Student: The target is a MoaD/ThiS family protein from Burkholderia, and the binder is a nanobody.

Target sequence: MAHLFFAASIQRHIETPEREIDARSVGEAFDTVFGEHPRLRGYILDDQGALRKHLSVFIDGQPIRDRQHLSDELGDASRVYVVQALTGG

Starting nanobody: QVQLVESGGGLVQAGGSLRLSCAASGYTSGILATGWFRQAPGKEREGVAAMYAANGEPLYADSVKGRFTISRDKGKNTVYLQMDSLKPEDTATYYCAALRITSSDSAVYHWGQGTQVTVSS

Backbone model:
């Protein structure tokens, strides 16, 4: 089960789950959470389904590689952190 | 717990250069990335450049690509921002920031006090 965390700055704007998720990719994990927290989708993703520019995502200390399709793979012990973006671009 | 101290700001003519330094001290375990944000009067704070701790990969805002270079020293406790070809629109307070994962799995930003960069035309 992957473990999903949201930075406090994001939690100030919208209720976010901290939970274990059975998912094989970042996108799959987000879809599970959006099913439970529908308002979170628009905050996290743009209209094209890409990660919004004000956010960054890390898996086990590594930034994700695919902000457009969120195809980065997750394993059973993966720790996924959603945080404020490091740069504007 | 983590303390960030910026230095190197100042007044410079357009086209000139400055080098900012950010020294991290205290509890530095769990840092994912260190970088630079800036804020001009009346504007929102924006990310300028960052470096991932795991692989040393740099990131740049589009507005500074090709002019600014982020680097770090051996030991990874100091990051630098080399700012070349400076423009008046680069005038801002520059803040060092570190993204760290705490022992309770919280992702938090730590901020320096800021250093002023002023670029005169």
């Amino acid at each position: 089960m992957a473990h999903l965390f949201f930075a406090a700055s994001i939690q100030r704007h919208i209720e976010t789950p901290e939970r274990e998720i059975d998912a094989r990719s970042v996108g799959e994990a987000f879809d599970t959470v959006f099913g439970e927290h529908p308002r979170l989708r628009g905050y996290i993703l743009d209209d094209q389904g890409a990660l919004r520019k004000h956010l960054s995502v890390f898996i086990d200390g590594q930034p994700i590689r695919d902000r457009q399709h969120l195809s980065d793979e997750l394993g059973d012990a993966s720790r996924v952190y959603v945080v404020q973006a490091l740069t504007g671009g | 717990q983590v303390q960030l101290v910026e230095s190197g700001g100042g007044l410079v003519q357009a086209g000139g250069s400055l080098r900012l330094s950010c020294a991290a001290s205290g509890y530095t375990s769990g840092i994912l990335a260190t970088g630079w944000f800036r804020q001009a009067p009346g504007k929102e704070r924006e990310g300028v450049a960052a470096m991932y701790a795991a692989n040393g990969e740099p990131l740049y805002a589009d507005s500074v690509k090709g002019r600014f270079t982020i680097s770090r020293d051996k030991g990874k406790n100091t990051v630098y921002l080399q700012m070349d070809s400076l423009k008046p629109e680069d005038t801002a307070t520059y803040y060092c920031a570190a993204l760290r994962i705490t022992s309770s799995d919280s992702a938090v930003y730590h901020w320096g006090q800021g250093t002023q960069v002023t670029v005169s035309s």

What site does the nanobody cover?

Tutor: A strand surface bearing the target's Phe5, Phe58, Arg79, Tyr81 and Val83, a loop around Pro63, and the tail around Leu86. Numbering is sequential along each chain, without an antibody scheme. Every structure and every effect on binding here comes from computation, not experiment.

Student: Does Ile101→Leu + Ala107→Leu in the nanobody compromise recognition of the target?

Tutor: Yes, predicted recognition is worse than for the incumbent, the best design so far. In CDR3, Ile101 rests against the target's Tyr81, while Ala107 grazes its Ala7, Ala8, Tyr81 and Val83. The mutant cannot be placed reliably, so contacts don't explain the decline.

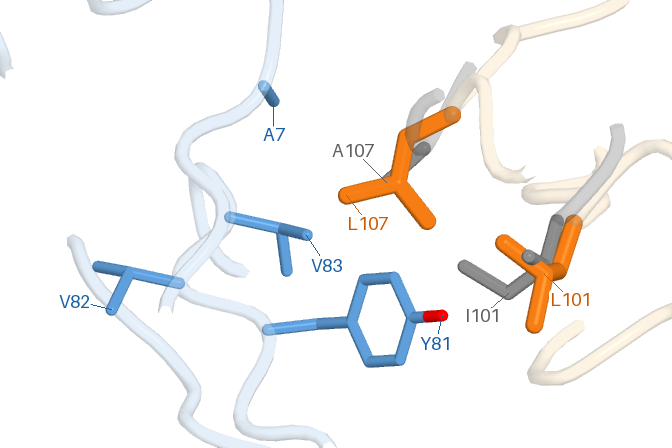
Ile101→Leu + Ala107→Leu near target Ala7, Tyr81 and Val83, with old side chains gray, new ones orange and target residues blue. Dashes in these pictures mark polar contacts in a single prediction; only those that persist from model to model count as bonds in the text.

Student: Is Asp105→Gly + Tyr109→Asp beneficial, detrimental or neutral?

Tutor: Highly detrimental in the prediction, with no dependable pose. In CDR3, Asp105 touches target Phe5, forms a salt bridge with Arg79 and hydrogen-bonds to Tyr81. Tyr109 lies against target Gln84 and Leu86 and hydrogen-bonds to the tail's backbone. A short, charged aspartate probably cannot replace that ring, though neither change is isolated here.

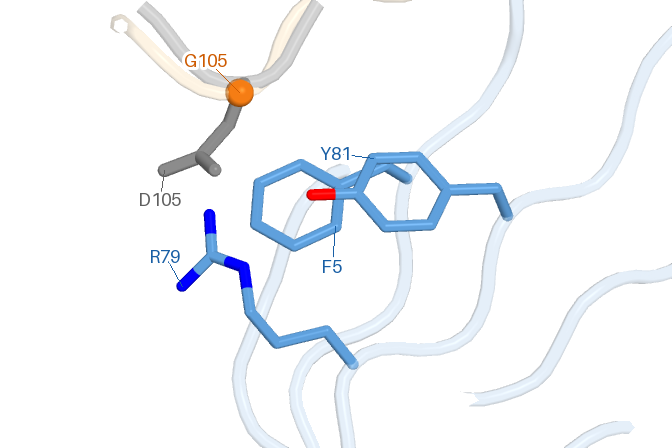
Asp105→Gly beside target Phe5, Arg79 and Tyr81.

Student: Is Tyr52→Phe + Ile101→Leu predicted to improve on the incumbent?

Tutor: No, it is a large step backward, and its placement is uncertain. Tyr52 in CDR2 nestles against the target's Phe58, Pro63 and Leu86. Phenylalanine removes only a hydroxyl, and leucine only moves a branch beside target Tyr81, so even conservative changes can be costly together.

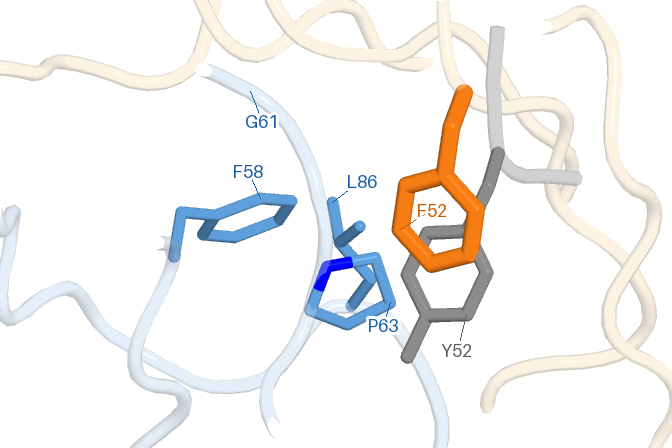
Tyr52→Phe among target Phe58, Pro63 and Leu86.

Student: Does Ile101→Thr + Asp105→Ala bind more tightly than the incumbent?

Tutor: No, it is expected to bind less tightly. Thr101 still meets target Tyr81 and Ala105 still meets target Phe5, but the aspartate's salt bridge and hydrogen bond disappear. Binder Leu32 also leaves target Gly61, while binder Ala54 gains target Gln62. The cost could come from making position 101 polar, so we cannot simply blame the salt bridge.

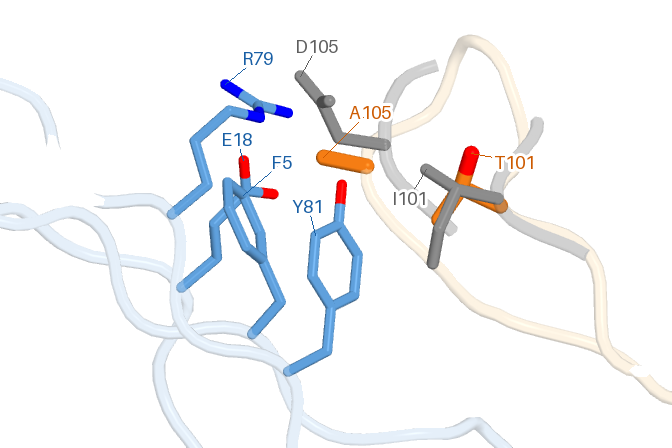
Ile101→Thr + Asp105→Ala near target Phe5, Arg79 and Tyr81.

Student: Does Glu57→Asp + Leu59→Phe compromise recognition?

Tutor: Yes, modelled recognition suffers. In CDR2, Glu57 forms a salt bridge with target Arg65, whereas aspartate, one carbon shorter, finds no lasting partner. Leu59 presses on target Leu86, whereas phenylalanine only brushes the neighbouring Thr87. Either lost reach or altered shape could be responsible.

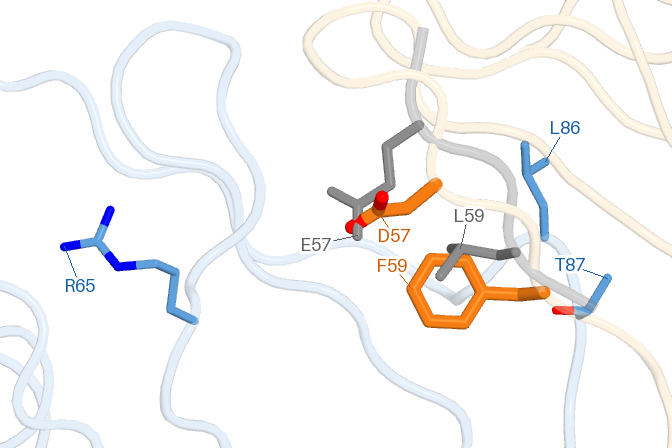
Glu57→Asp + Leu59→Phe with target Arg65, Leu86 and Thr87.

Student: Which label fits Leu32→Phe + Asp105→Glu: beneficial, detrimental or neutral?

Tutor: Strongly detrimental, by prediction. Leu32 in CDR1 fits against the target's Phe58 and Gly61, where a ring might be too bulky. Glutamate keeps the charge at 105 but extends it farther. Without a trustworthy pose, crowding is only a guess.

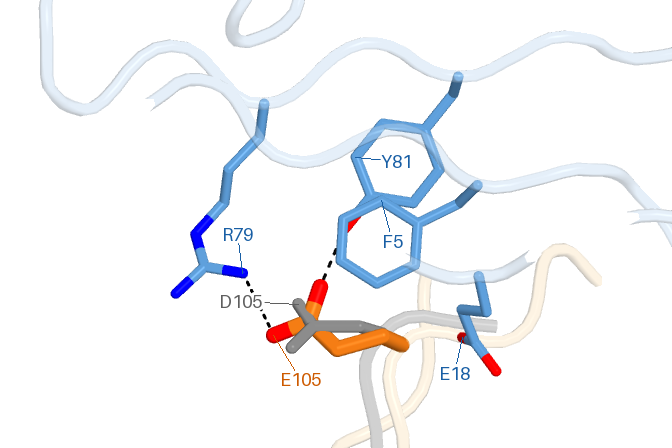
Asp105→Glu beside target Phe5, Arg79 and Tyr81.

Student: Is Tyr52→Asn a predicted improvement?

Tutor: No, a major setback, with no convincing docked arrangement. Tyrosine offers a broad face to the target's Phe58, Pro63 and Leu86. Small, polar asparagine presumably cannot cover that hydrophobic patch.

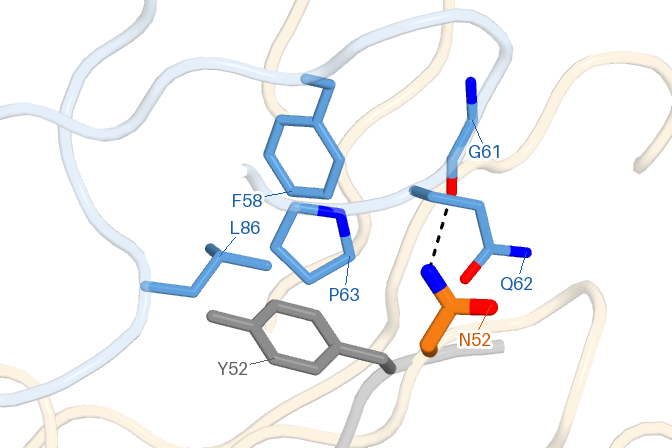
Tyr52→Asn among target Phe58, Pro63 and Leu86.

Student: Does Ile101→Phe + Asp105→Ile bind more tightly than the incumbent?

Tutor: No, predicted binding is far weaker, and no reliable pose emerges. Phenylalanine adds bulk where Ile101 meets target Tyr81, and isoleucine cannot make the aspartate's polar bonds to target Arg79 and Tyr81. Either change might be to blame.

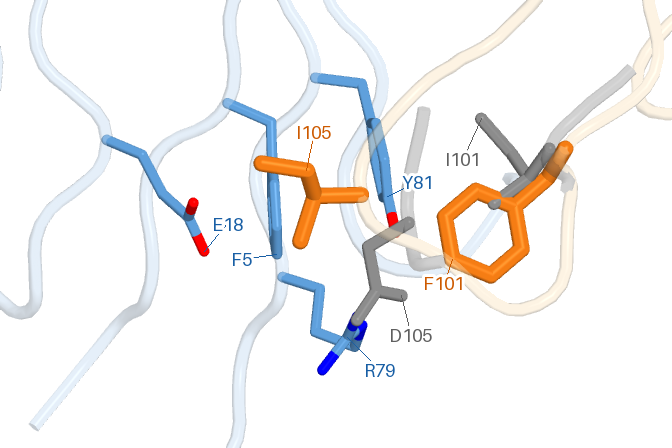
Ile101→Phe + Asp105→Ile near target Phe5, Arg79 and Tyr81.

Student: Does Ala50→Gly compromise recognition?

Tutor: No, predicted recognition improves, and this mutant becomes the incumbent. Ala50 in CDR2 contacts target Leu86, while glycine only skims Leu86 and Thr87. Reduced contact doesn't itself explain a gain. Perhaps removing the methyl gives the target's tail room to settle.

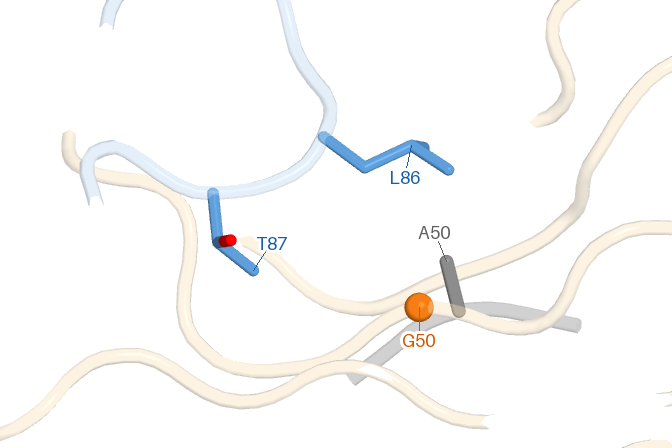
Ala50→Gly beside target Leu86 and Thr87.

Student: Is Ala54→Tyr + Ala107→Pro beneficial, detrimental or neutral?

Tutor: Greatly beneficial in the prediction, so both changes join Gly50 in the incumbent. Each alanine only grazes the target. Tyr54 in CDR2 now lies against target Gln62 and Pro63 and hydrogen-bonds to Arg65, while Pro107 sits snugly against target Phe6, Ala7, Tyr81 and Val83. Binder Asp105 also gains packing against target Arg79. Both changes appear to fill unused space, and proline may stiffen CDR3, but this mutant cannot divide the credit.

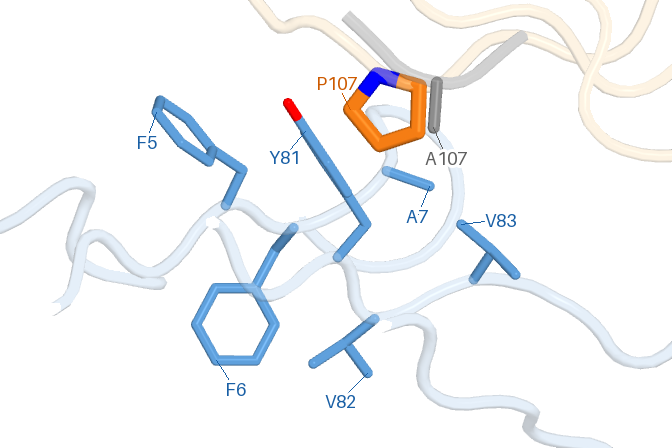
Ala107→Pro among target Phe6, Ala7, Tyr81 and Val83.

Student: Is Pro107→Ile + Tyr109→Thr predicted to improve on the incumbent?

Tutor: No, it falls far behind. Ile107 keeps proline's partners and adds target Phe5, but Thr109 loses the tyrosine's packing against target Gln84 and Leu86 and its hydrogen bond to the Gln84 backbone. Binder Leu59 also releases target Leu86, and framework Asp62 loses its packing and backbone hydrogen bond with target Gly89. The losses cluster on the tail, which suggests position 109 without proving it.

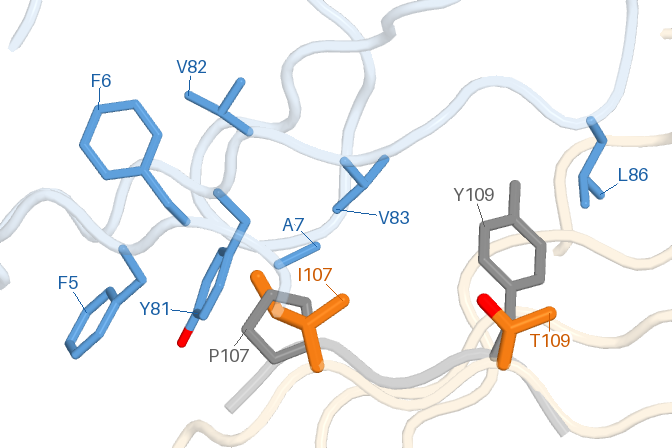
Pro107→Ile + Tyr109→Thr with target Phe5, Tyr81, Val83 and Leu86.

Student: Does Tyr54→Thr bind more tightly than the incumbent?

Tutor: No, less tightly, as computed. Threonine keeps target Gln62 but loses Pro63 and the hydrogen bond to Arg65. This lone change shows that Tyr54 contributes, probably because its ring spans the target's loop and carries a hydroxyl far enough to reach the arginine.

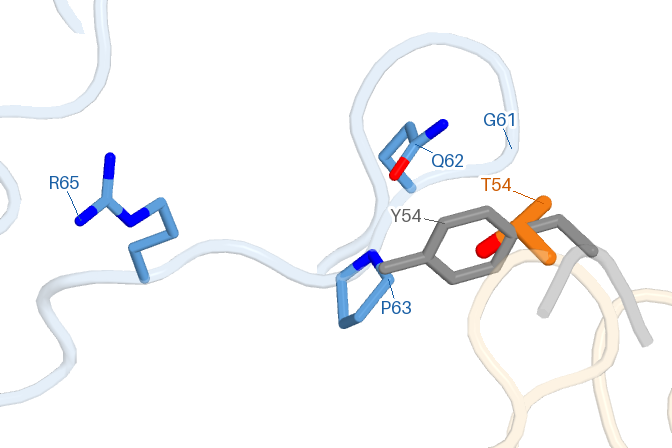
Tyr54→Thr beside target Gln62, Pro63 and Arg65.

Student: Does Leu32→Lys + Ile101→Arg compromise recognition?

Tutor: Yes, severely in the prediction, leaving the pose in doubt. Two hydrophobic side chains, one against target Phe58 and Gly61 and the other against target Tyr81, become long and positively charged. Burying such charges is usually costly, and target Arg79 might also repel the new arginine.

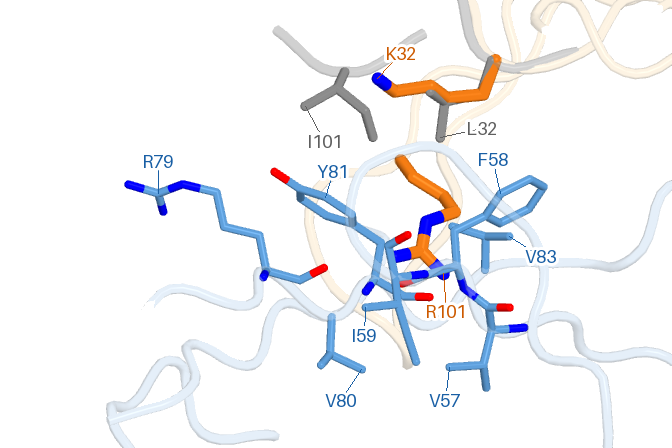
Leu32→Lys + Ile101→Arg laid onto the earlier design's pose, near target Phe58, Arg79 and Tyr81.

Student: Which label fits Asp105→Gly: beneficial, detrimental or neutral?

Tutor: Neutral in the prediction, and the incumbent keeps its aspartate. Glycine gives up the salt bridge to target Arg79 and the hydrogen bond to Tyr81, only skimming Phe5 and Tyr81, while binder Pro107 picks up target Phe5. Those polar bonds may barely repay the cost of displacing water. This also points toward Tyr109→Asp as the trouble in the earlier pair, although the background differs.

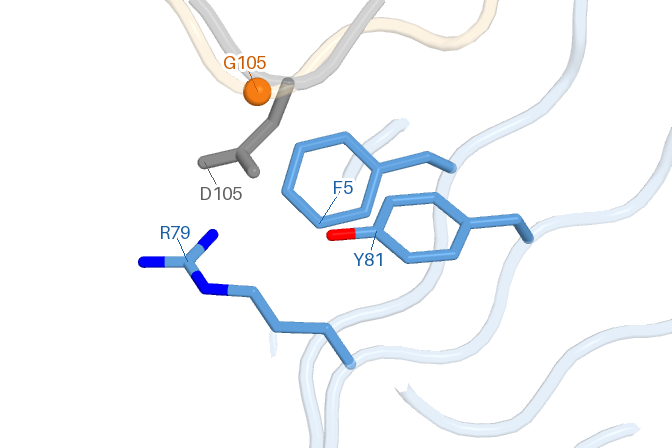
Asp105→Gly near target Phe5, Arg79 and Tyr81.

Student: Is Ile101→Val + Asp105→Tyr a predicted improvement?

Tutor: Yes, an improvement, and both changes pass into the incumbent. Val101 keeps the contact with target Tyr81 and, like isoleucine, is nonpolar and branches next to the backbone. Tyr105 lies against target Phe5 and Arg79 and hydrogen-bonds to Arg79, giving up the salt bridge and the Tyr81 contacts. A ring plausibly suits both phenylalanine and arginine's flat charged group, but neither change is tested alone.

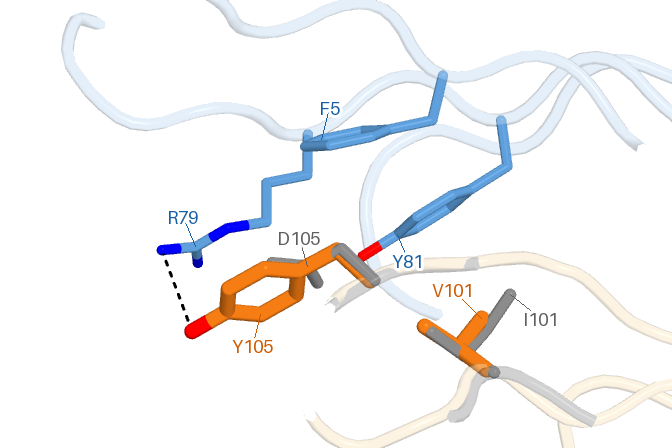
Ile101→Val + Asp105→Tyr with target Phe5, Arg79 and Tyr81.

Student: Does Tyr54→Gly + Tyr105→Gly bind more tightly than the incumbent?

Tutor: No, it is expected to bind far less tightly. Gly54 merely brushes target Gln62, losing Pro63 and Arg65, and Gly105 skims target Phe5 and Tyr81, losing Arg79. Binder Asp62 also lets go of target Gly89. Removing both rings uncovers two separate patches, and the glycines may loosen their loops as well.

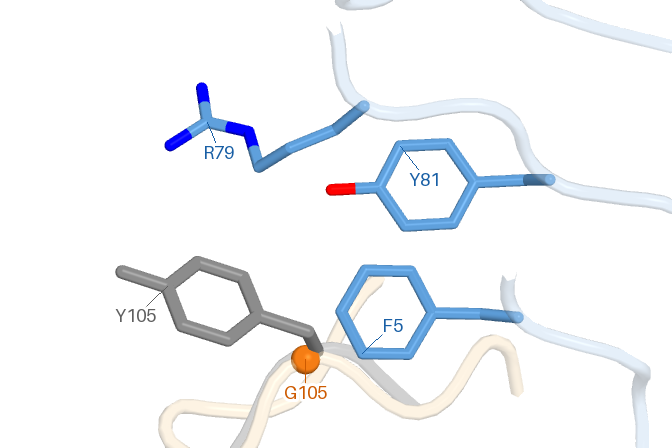
Tyr105→Gly beside target Phe5, Arg79 and Tyr81.

Student: Does Ala33→Val compromise recognition?

Tutor: Yes, modelled recognition declines. This CDR1 position touches target Leu86 with either side chain, but with valine, binder Tyr52 and Leu59 both lose that leucine, and binder Asp62 loses its hydrogen bond to target Gly89. Leu59 meets target Thr87 instead, and binder Tyr109 gains a hydrogen bond to the Leu86 backbone. The added bulk seems to nudge the tail out of its seat.

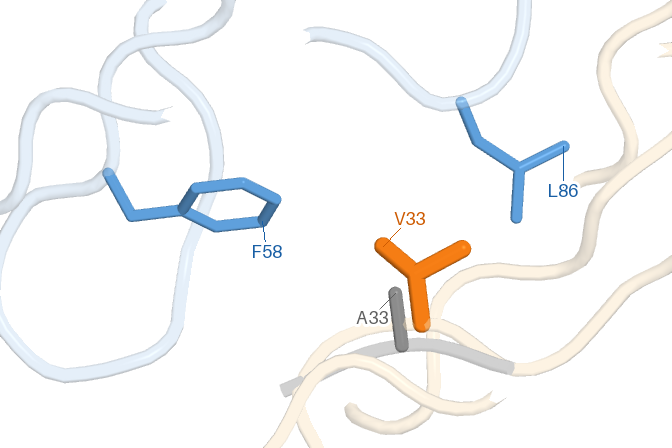
Ala33→Val near target Phe58 and Leu86.

Student: Is Leu99→Ser + Pro107→Trp beneficial, detrimental or neutral?

Tutor: Very detrimental, as computed, and the mutant has no credible placement. Leu99 in CDR3 covers target Phe58 and Val83, which small, polar serine is unlikely to do. Tryptophan may overfill the space proline occupies by target Phe6, Ala7, Tyr81 and Val83. The two effects cannot be separated.

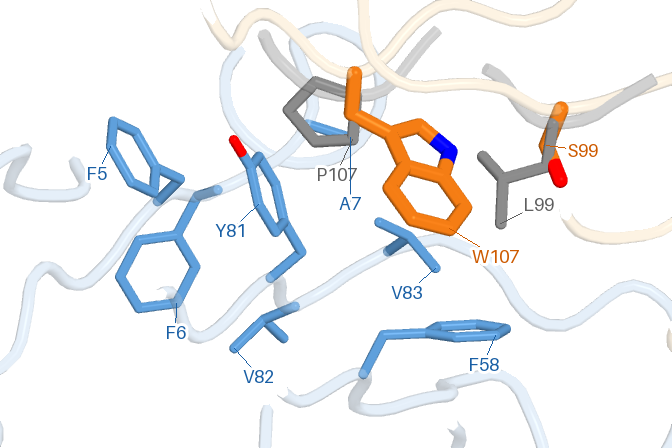
Leu99→Ser + Pro107→Trp among target Phe6, Phe58, Tyr81 and Val83.

Student: Is Leu32→His predicted to improve on the incumbent?

Tutor: No, it is a large step backward, with an uncertain pose. Histidine puts a polar ring where leucine meets target Phe58 and Gly61. The mutants carrying phenylalanine or lysine here also fare badly, though each has a second change, so this spot probably needs both leucine's shape and its nonpolar character.

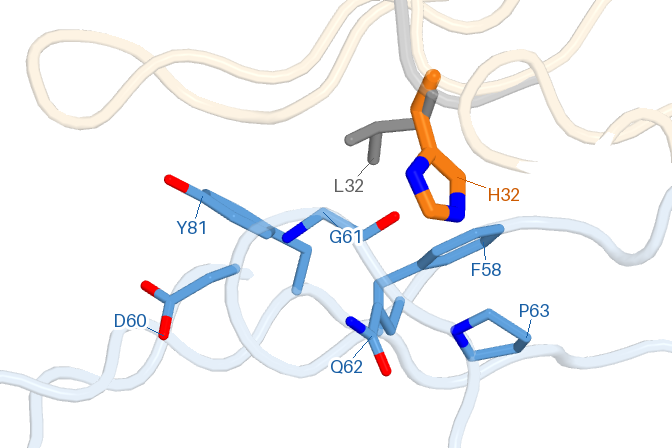
Leu32→His laid onto the earlier design's pose, beside target Phe58, Asp60 and Gly61.

Student: Which design is best overall?

Tutor: The one carrying Ala50→Gly + Ala54→Tyr + Ile101→Val + Asp105→Tyr + Ala107→Pro. Its predicted binding is far better than the starting nanobody's, and its interface is modelled with confidence.

Final nanobody: QVQLVESGGGLVQAGGSLRLSCAASGYTSGILATGWFRQAPGKEREGVAGMYAYNGEPLYADSVKGRFTISRDKGKNTVYLQMDSLKPEDTATYYCAALRVTSSYSPVYHWGQGTQVTVSS

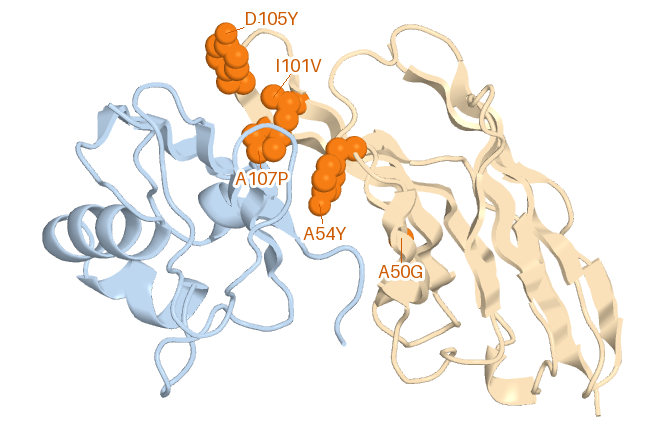
The whole final complex, with the target pale blue, the binder pale orange and the side chains that differ from the start as orange spheres.

Student: What does this target want from a binder?

Tutor: The predictions favor a closely fitted hydrophobic core. Binder Leu32, Tyr52 and Leu99 cover target Phe58, while target Tyr81 is met by proline at 107 and a compact, nonpolar valine or isoleucine at 101.

They also favor a roomy cradle for target Leu86, formed by binder Ala33, framework Phe37, Tyr52, Leu59 and Tyr109, with glycine at 50. Binder Tyr109 and Asp62 hold the tail's backbone through hydrogen bonds. At the edges, the favored design has tyrosines that both pack and hydrogen-bond: Tyr54 by target Pro63 and Arg65, and Tyr105 by target Phe5 and Arg79. A salt bridge at 105 appears dispensable.

The predictions argue against extra bulk at 33, rings or charges at 32, and small replacements for the tyrosines at 52, 54 and probably 109. On the weaker evidence of paired changes, they also discourage serine at 99, tryptophan at 107, and leucine or bulky, polar or charged side chains at 101.